# Fitting a nanobody to a DUF2019 domain

How does a binder cover a greasy patch without stranding the charges around it? This site on a DUF2019 domain-containing protein from Cystobacterineae is mostly helical, with valine, methionine, leucine and proline set among acidic side chains. The hydrocarbon favors burial, while the acids need water or polar partners.

Target sequence: MIARKFQKATSEELVEEYARAAVDYERALNAADSRTANRAQDRLTEAYRELRNRAAASMLLPLLQSEDEIIRSFVATHALEFAPEHGEPVLLWLAGRPGPHRTPAKYALKAWREGTLKFP

Starting nanobody: QVQLQESGGGLVQPGSSLRLSCAASGFTFSSYIMAWVRQAPGKGPEWVSSIGKDGSPAWYATSVKGRFSISRDNPSKTLYLQMNSLRPEDSAVYYCARLNIKPGSYKFDYRGQGTQVTVSS

A model of the two together, with the target as the first chain:
Amino acid sequence: MIARKFQKATSEELVEEYARAAVDYERALNAADSRTANRAQDRLTEAYRELRNRAAASMLLPLLQSEDEIIRSFVATHALEFAPEHGEPVLLWLAGRPGPHRTPAKYALKAWREGTLKFP
Amino acid sequence: QVQLQESGGGLVQPGSSLRLSCAASGFTFSSYIMAWVRQAPGKGPEWVSSIGKDGSPAWYATSVKGRFSISRDNPSKTLYLQMNSLRPEDSAVYYCARLNIKPGSYKFDYRGQGTQVTVSS
Repeated sequence: MIARKFQKATSEELVEEYARAAVDYERALNAADSRTANRAQDRLTEAYRELRNRAAASMLLPLLQSEDEIIRSFVATHALEFAPEHGEPVLLWLAGRPGPHRTPAKYALKAWREGTLKFP
Repeated sequence: QVQLQESGGGLVQPGSSLRLSCAASGFTFSSYIMAWVRQAPGKGPEWVSSIGKDGSPAWYATSVKGRFSISRDNPSKTLYLQMNSLRPEDSAVYYCARLNIKPGSYKFDYRGQGTQVTVSS
């Protein structure tokens, strides 16, 4: 169902779904709702995968200026695969400040520099 | 009320350069990320490039990176696209678009009438 919907969506709609899924993920985590968080992460990953299949992942890059740091964090991490010159500075910024995105940014940077970060 | 008017298209040979312009009115230009989107006959819209509110950063589709350069001049409310090393596959109607990013939302909410770029051997 999700995959069929994404195949029919425009690339703009996929970026919008990606952004919405990121916010839903954070909201679910804050509510300790792991089932909803896992489903939101699946939606985000599937939207990214379809954008990548269309060679349209670069459409995510303006979201690096989103007011939502969860969106910035997800886009910056995925951008390590297709546009590291845009992703790395944002992850460095997140890793250098206190808050819930510091540790995920540090781990993403470390894994990327070691060549072990995966983008399934 | 929001108006975007593209210009600068034309018929050129492969390898040529063109500079597109977009005149904006009816909104606070400097408050929006702006974009170029193109549409070839029989195809869906394809995002080309976006530029941050103050002229940076610039972001590009893989197909144009290294050949195209987006810029803006906020005092004159004008968006530009410098297109170098043009190829036949760049042939399309090019649209200037306003990107509206809100929490959980990403939309091209307005675009102009477009300017035709045709690259033929």

All structures and binding outcomes here come from computer prediction, not measurement. Residues are numbered sequentially along each chain, without antibody conventions, and every mutation is in the binder.

The starting nanobody is our first lead. Its CDR3 lies against target E12, V15, E16, M59, P62 and L63, while CDR2 and the framework reach target residues including S58, Q65, E85 and H86.

## P57→R + L99→Q + S105→D

Does P57→R + L99→Q + S105→D leave binding unchanged?

Prediction: No, modelled binding drops sharply, and the lead stays.

In the lead, binder L99 rests on target P62, while P57 and S105 graze target Q65 and E16. The variant has no reliable pose. A polar amide against proline, or an acid beside glutamate, could be costly, but neither is tested alone.

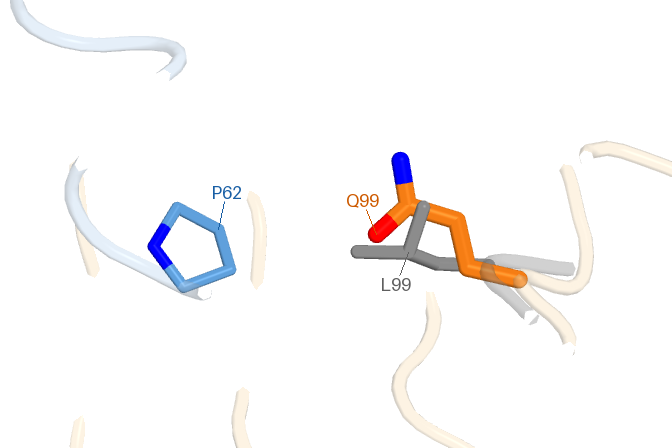
L99→Q overlaid on the earlier pose near target P62, with the old side chain gray, the new one orange and the target blue. Only one of the repeated predictions is pictured each time, with dashes for its possible hydrogen bonds; some don't hold up in repeat predictions, and the text doesn't count them.

## P57→H + K107→N

Weaker or stronger: the binder with P57→H + K107→N?

Prediction: Much weaker in the model, so it is set aside.

Binder K107 lies against target E16, where asparagine would offer less reach and no positive charge. However, P57, near target Q65, also loses its backbone-restraining ring. With no dependable placement, either could be responsible.

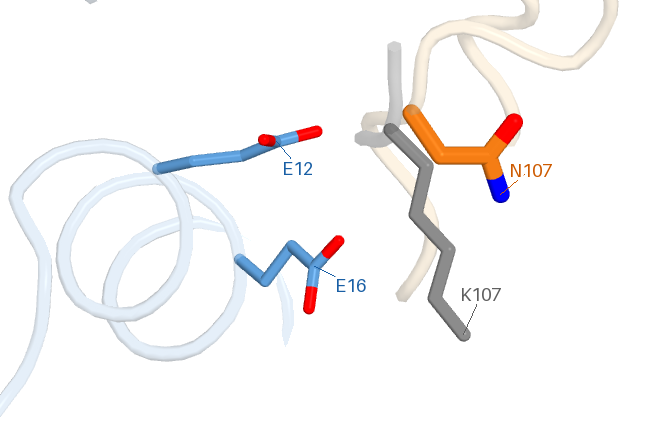
K107→N beside target E12 and E16.

## A58→N + W59→L

Does A58→N + W59→L gain or lose affinity against the current lead?

Prediction: It loses computed affinity and is dropped.

In CDR2, A58 only brushes target H86, but W59 spans target L61, P62, Q65 and H86. Leucine probably cannot cover as much as the broad indole, though the paired mutation and uncertain pose leave this an inference.

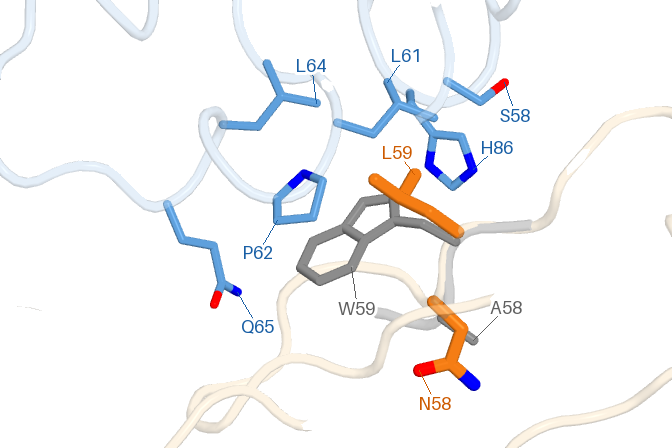
A58→N + W59→L overlaid on the earlier pose, with target L61, P62, Q65 and H86.

## G52→A + S56→T

Does G52→A + S56→T leave binding unchanged?

Prediction: No, modelled binding goes up, and this design takes the lead.

Each CDR2 position gains a methyl group, yet both still only skim target Q65. Farther away, binder Y106 picks up contact with target E16. The added bulk may settle the loop, but the local contacts do not explain the gain.

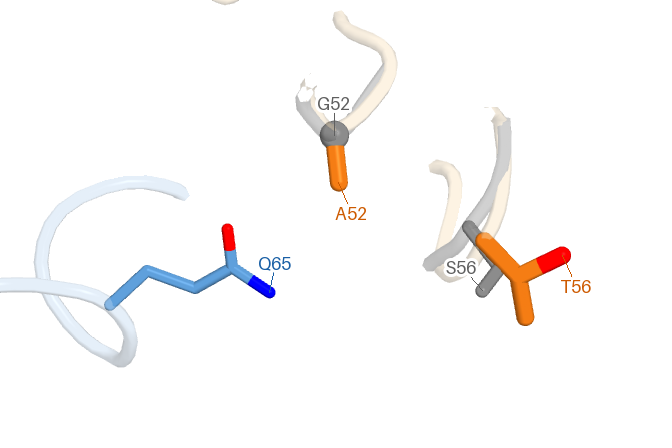
G52→A + S56→T near target Q65.

## F108→L

Weaker or stronger: the binder with F108→L?

Prediction: Far weaker by computation, so the lead keeps F108.

This CDR3 residue hydrogen-bonds through its backbone to target E12 and leans on target E12 and M59. The variant cannot be placed with confidence. In this version of the loop, the larger ring may help seat the binder.

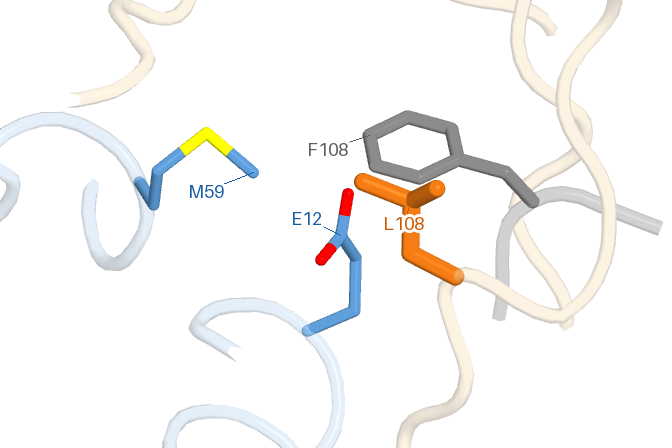
F108→L with target E12 and M59.

## Y106→H

Does Y106→H gain or lose affinity against the current lead?

Prediction: It loses modelled affinity, and tyrosine stays.

From CDR3, Y106 touches target E12, V15, E16, M59 and L63 and hydrogen-bonds to the M59 backbone. Histidine keeps only L63, and binder I101 loses target P62. The smaller, more polar ring seems unable to span the patch.

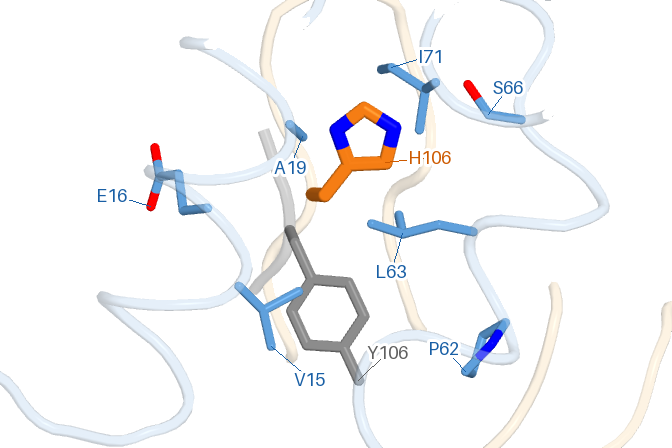
Y106→H among target V15, E16, P62 and L63.

## S105→A

Does S105→A leave binding unchanged?

Prediction: No, computed binding rises greatly, making this the current lead.

Serine at this CDR3 position grazes target E16, and alanine grazes target L63 too. Binder I101 meanwhile trades target P62 for Q65. Shedding a hydroxyl near leucine may help in this loop, but such light contacts hardly explain so large a gain.

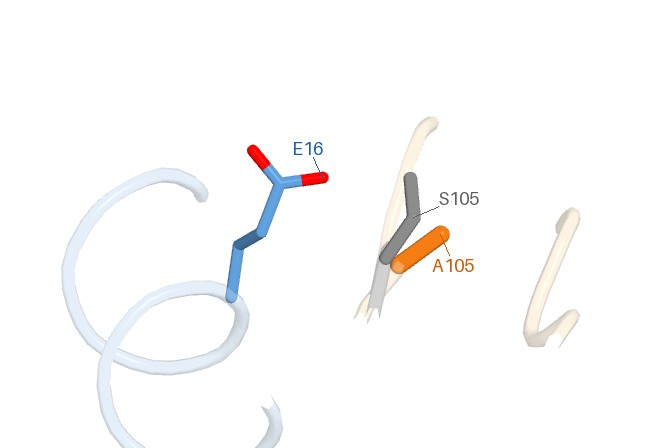
S105→A next to target E16.

## I33→V + P103→R + K107→R

Weaker or stronger: the binder with I33→V + P103→R + K107→R?

Prediction: Much weaker in the model, and none is kept.

Shortening I33 in CDR1 loosens its contact with target Q65. In CDR3, P103 rests on target D68, whereas arginine merely brushes target R20 and D68. Binder position 107 stays marginal at target E12. Neither arginine forms a salt bridge, so a nearby opposite charge is no guarantee of pairing.

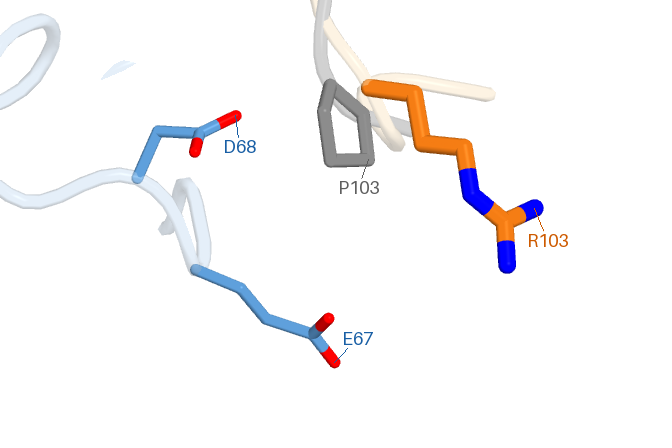
P103→R near target E67 and D68.

## I101→Y + P103→Y + Y106→F

Does I101→Y + P103→Y + Y106→F gain or lose affinity?

Prediction: Neither; expected affinity is about the same, and the lead stands.

Binder I101 touches target L63 and Q65, while its replacement reaches target P62, Q65 and S66 and hydrogen-bonds to the P62 backbone. Binder Y103 only skims target R27 and D68. Lacking a hydroxyl, F106 loses the bond to target M59 and sits on V15, P62 and L63.

The whole binder shifts: framework V37 and P45 gain contacts as W47 and W59 lose some. Gains and losses plausibly cancel.

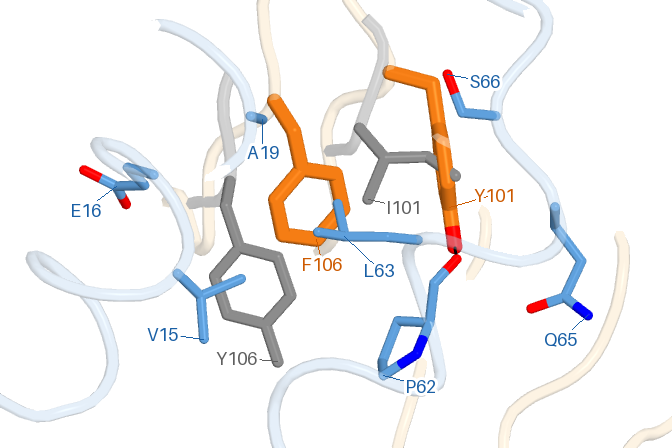
I101→Y + Y106→F with target V15, P62, L63, Q65 and S66.

## P103→G + A105→S + F108→L

Does P103→G + A105→S + F108→L leave binding unchanged?

Prediction: No, modelled binding goes up, and all three enter the lead.

Glycine loosens the contact with target D68, and serine still grazes target E16 and L63. Leucine gives up target M59 but keeps the packing and backbone bond to E12.

Earlier single mutations favored alanine at 105 and phenylalanine at 108, so context appears to matter. Glycine might let CDR3 relax around the other changes, but its effect is not isolated.

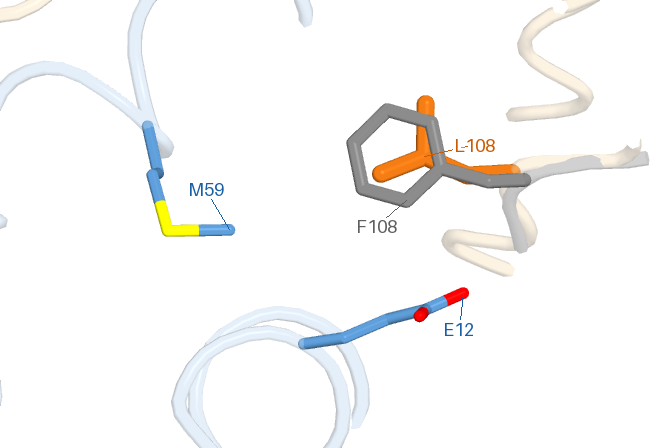
F108→L beside target E12 and M59.

## I101→M

Weaker or stronger: the binder with I101→M?

Prediction: Weaker in the model, so isoleucine remains.

Binder I101 now sits against target L63, Q65 and S66, whereas methionine meets P62 and L63. Binder Y106 also loses its hydrogen bonds to target E16 and M59. A flexible, unbranched chain may brace the loop less well.

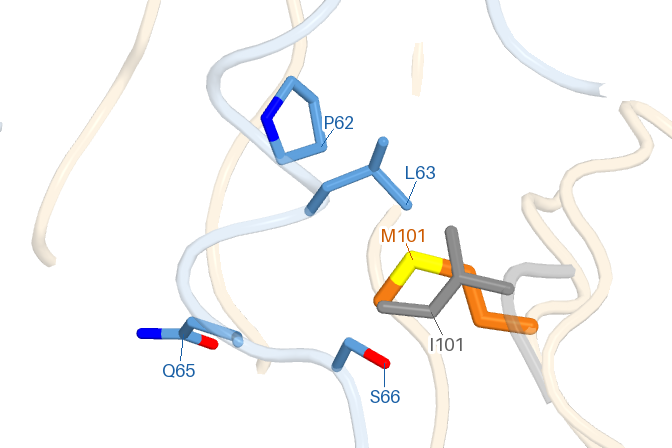
I101→M among target P62, L63, Q65 and S66.

## L99→W + G103→S + G104→L

Does L99→W + G103→S + G104→L gain or lose affinity?

Prediction: It loses a great deal of computed affinity and is dropped.

Tryptophan, like leucine, touches target P62, and serine has no steady partner. Where binder G104 only skims the surface, L104 contacts target R20 and V23, with a backbone hydrogen bond to R20.

Yet binder I101 loses target S66, and Y106 loses target E12 and its bond to E16. Extra bulk may pull the loop off its established contacts.

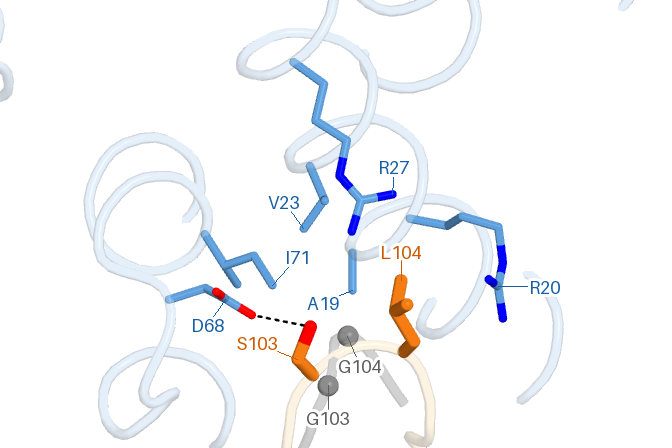
G103→S + G104→L near target R20, V23 and D68.

## Y106→K

Does Y106→K leave binding unchanged?

Prediction: No, modelled binding falls steeply, and the lead is retained.

Lysine might seem suited to target E12 and E16, but no convincing pose emerges. Its charge apparently cannot replace a ring that covers target V15, M59 and L63.

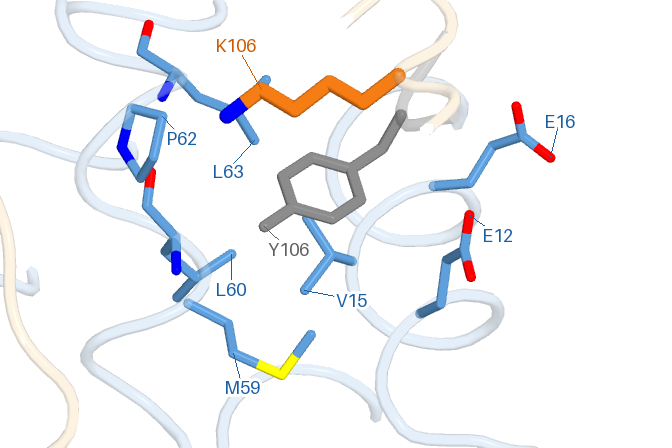
Y106→K overlaid on the earlier pose, with target E12, V15, E16, M59 and L63.

## Y106→F + K107→Y + L108→F

Weaker or stronger: the binder with Y106→F + K107→Y + L108→F?

Prediction: Far weaker by computation, so none carries forward.

These mutations remove the hydroxyl available to target M59 and the lead's salt bridge to target E16, while restoring a ring near target E12. The pose is uncertain. Losing both polar links may matter, although F106 is tolerated in an earlier combination.

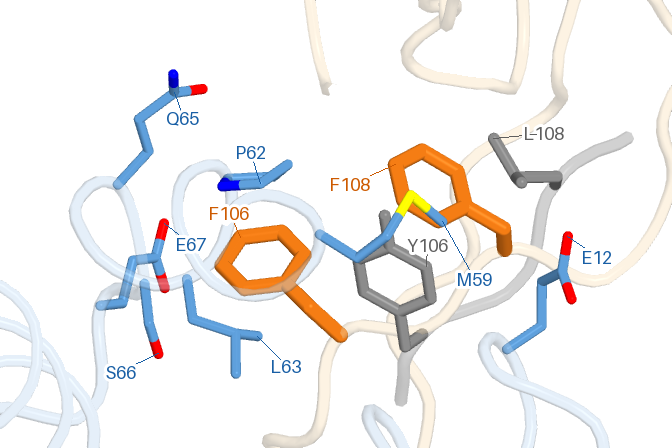
Y106→F + L108→F with target E12, M59, P62 and L63.

## I101→V + Y106→D

Does I101→V + Y106→D gain or lose affinity?

Prediction: It loses modelled affinity heavily, and the lead holds.

Valine shortens the side chain facing target L63, Q65 and S66. Aspartate replaces the ring with an acid near target E12 and E16. Lost packing and repulsion are plausible, though there is no trustworthy pose to check.

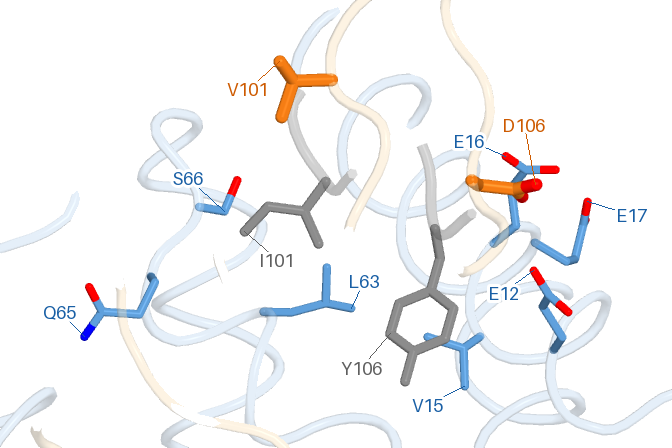
I101→V + Y106→D overlaid on the earlier pose, with target E12, E16, L63 and Q65.

## I101→A + G104→N

Does I101→A + G104→N leave binding unchanged?

Prediction: No, computed binding drops sharply, and neither is kept.

Alanine keeps none of isoleucine's steady contacts, while asparagine reaches target V23. Binder L99 loses target P62, and Y106 loses target E12 and its bond to E16. Both replacements of G104 accompany these Y106 losses, suggesting that glycine suits the loop, though neither comes alone.

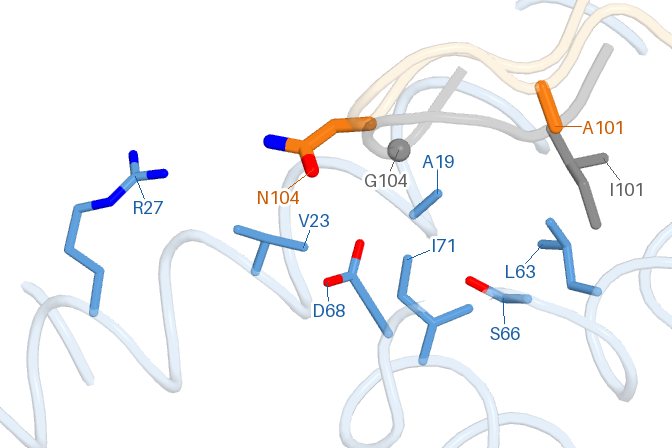
I101→A + G104→N near target V23, L63 and S66.

## What this target wants

The best design overall carries G52→A + S56→T + P103→G + F108→L. It has a confidently modelled interface and is predicted to bind far better than the start.

Final sequence: QVQLQESGGGLVQPGSSLRLSCAASGFTFSSYIMAWVRQAPGKGPEWVSSIAKDGTPAWYATSVKGRFSISRDNPSKTLYLQMNSLRPEDSAVYYCARLNIKGGSYKLDYRGQGTQVTVSS

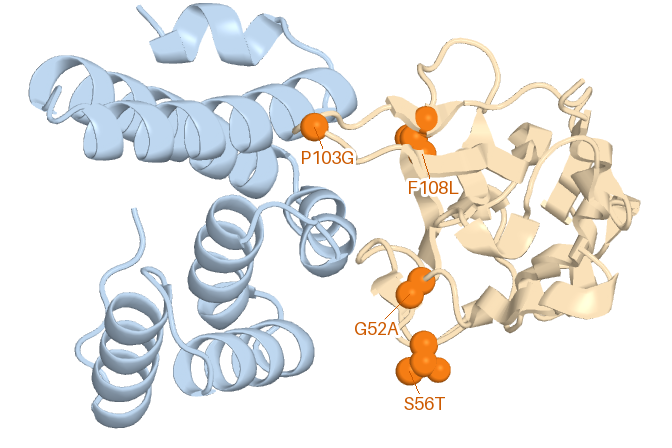
The final complex, with the target pale blue, the binder pale orange and side chains that differ from the start as orange spheres.

The predictions favor tyrosine at binder position 106, covering target V15, M59 and L63 while hydrogen-bonding to target E16 and the M59 backbone. They favor branched, hydrophobic I101 against target L63, Q65 and S66. Single mutations support both choices.

With less direct evidence, they favor broad, aromatic W59 over target L61, P62, Q65 and H86, aliphatic L99 and I33 on target P62 and Q65, and positive K107 beside target E16. Binder position 108 bonds to target E12 through its backbone, and its preferred side chain, like that at 105, depends on its neighbors. Framework W47, Y60 and K65 engage target S58, M59 and E85 but are untested.

The predictions argue against charged or smaller polar residues at binder position 106 and, more tentatively, against shrinking 59 or 101 or enlarging G104. New contacts toward target V23 do not appear to repay a looser fit around Y106.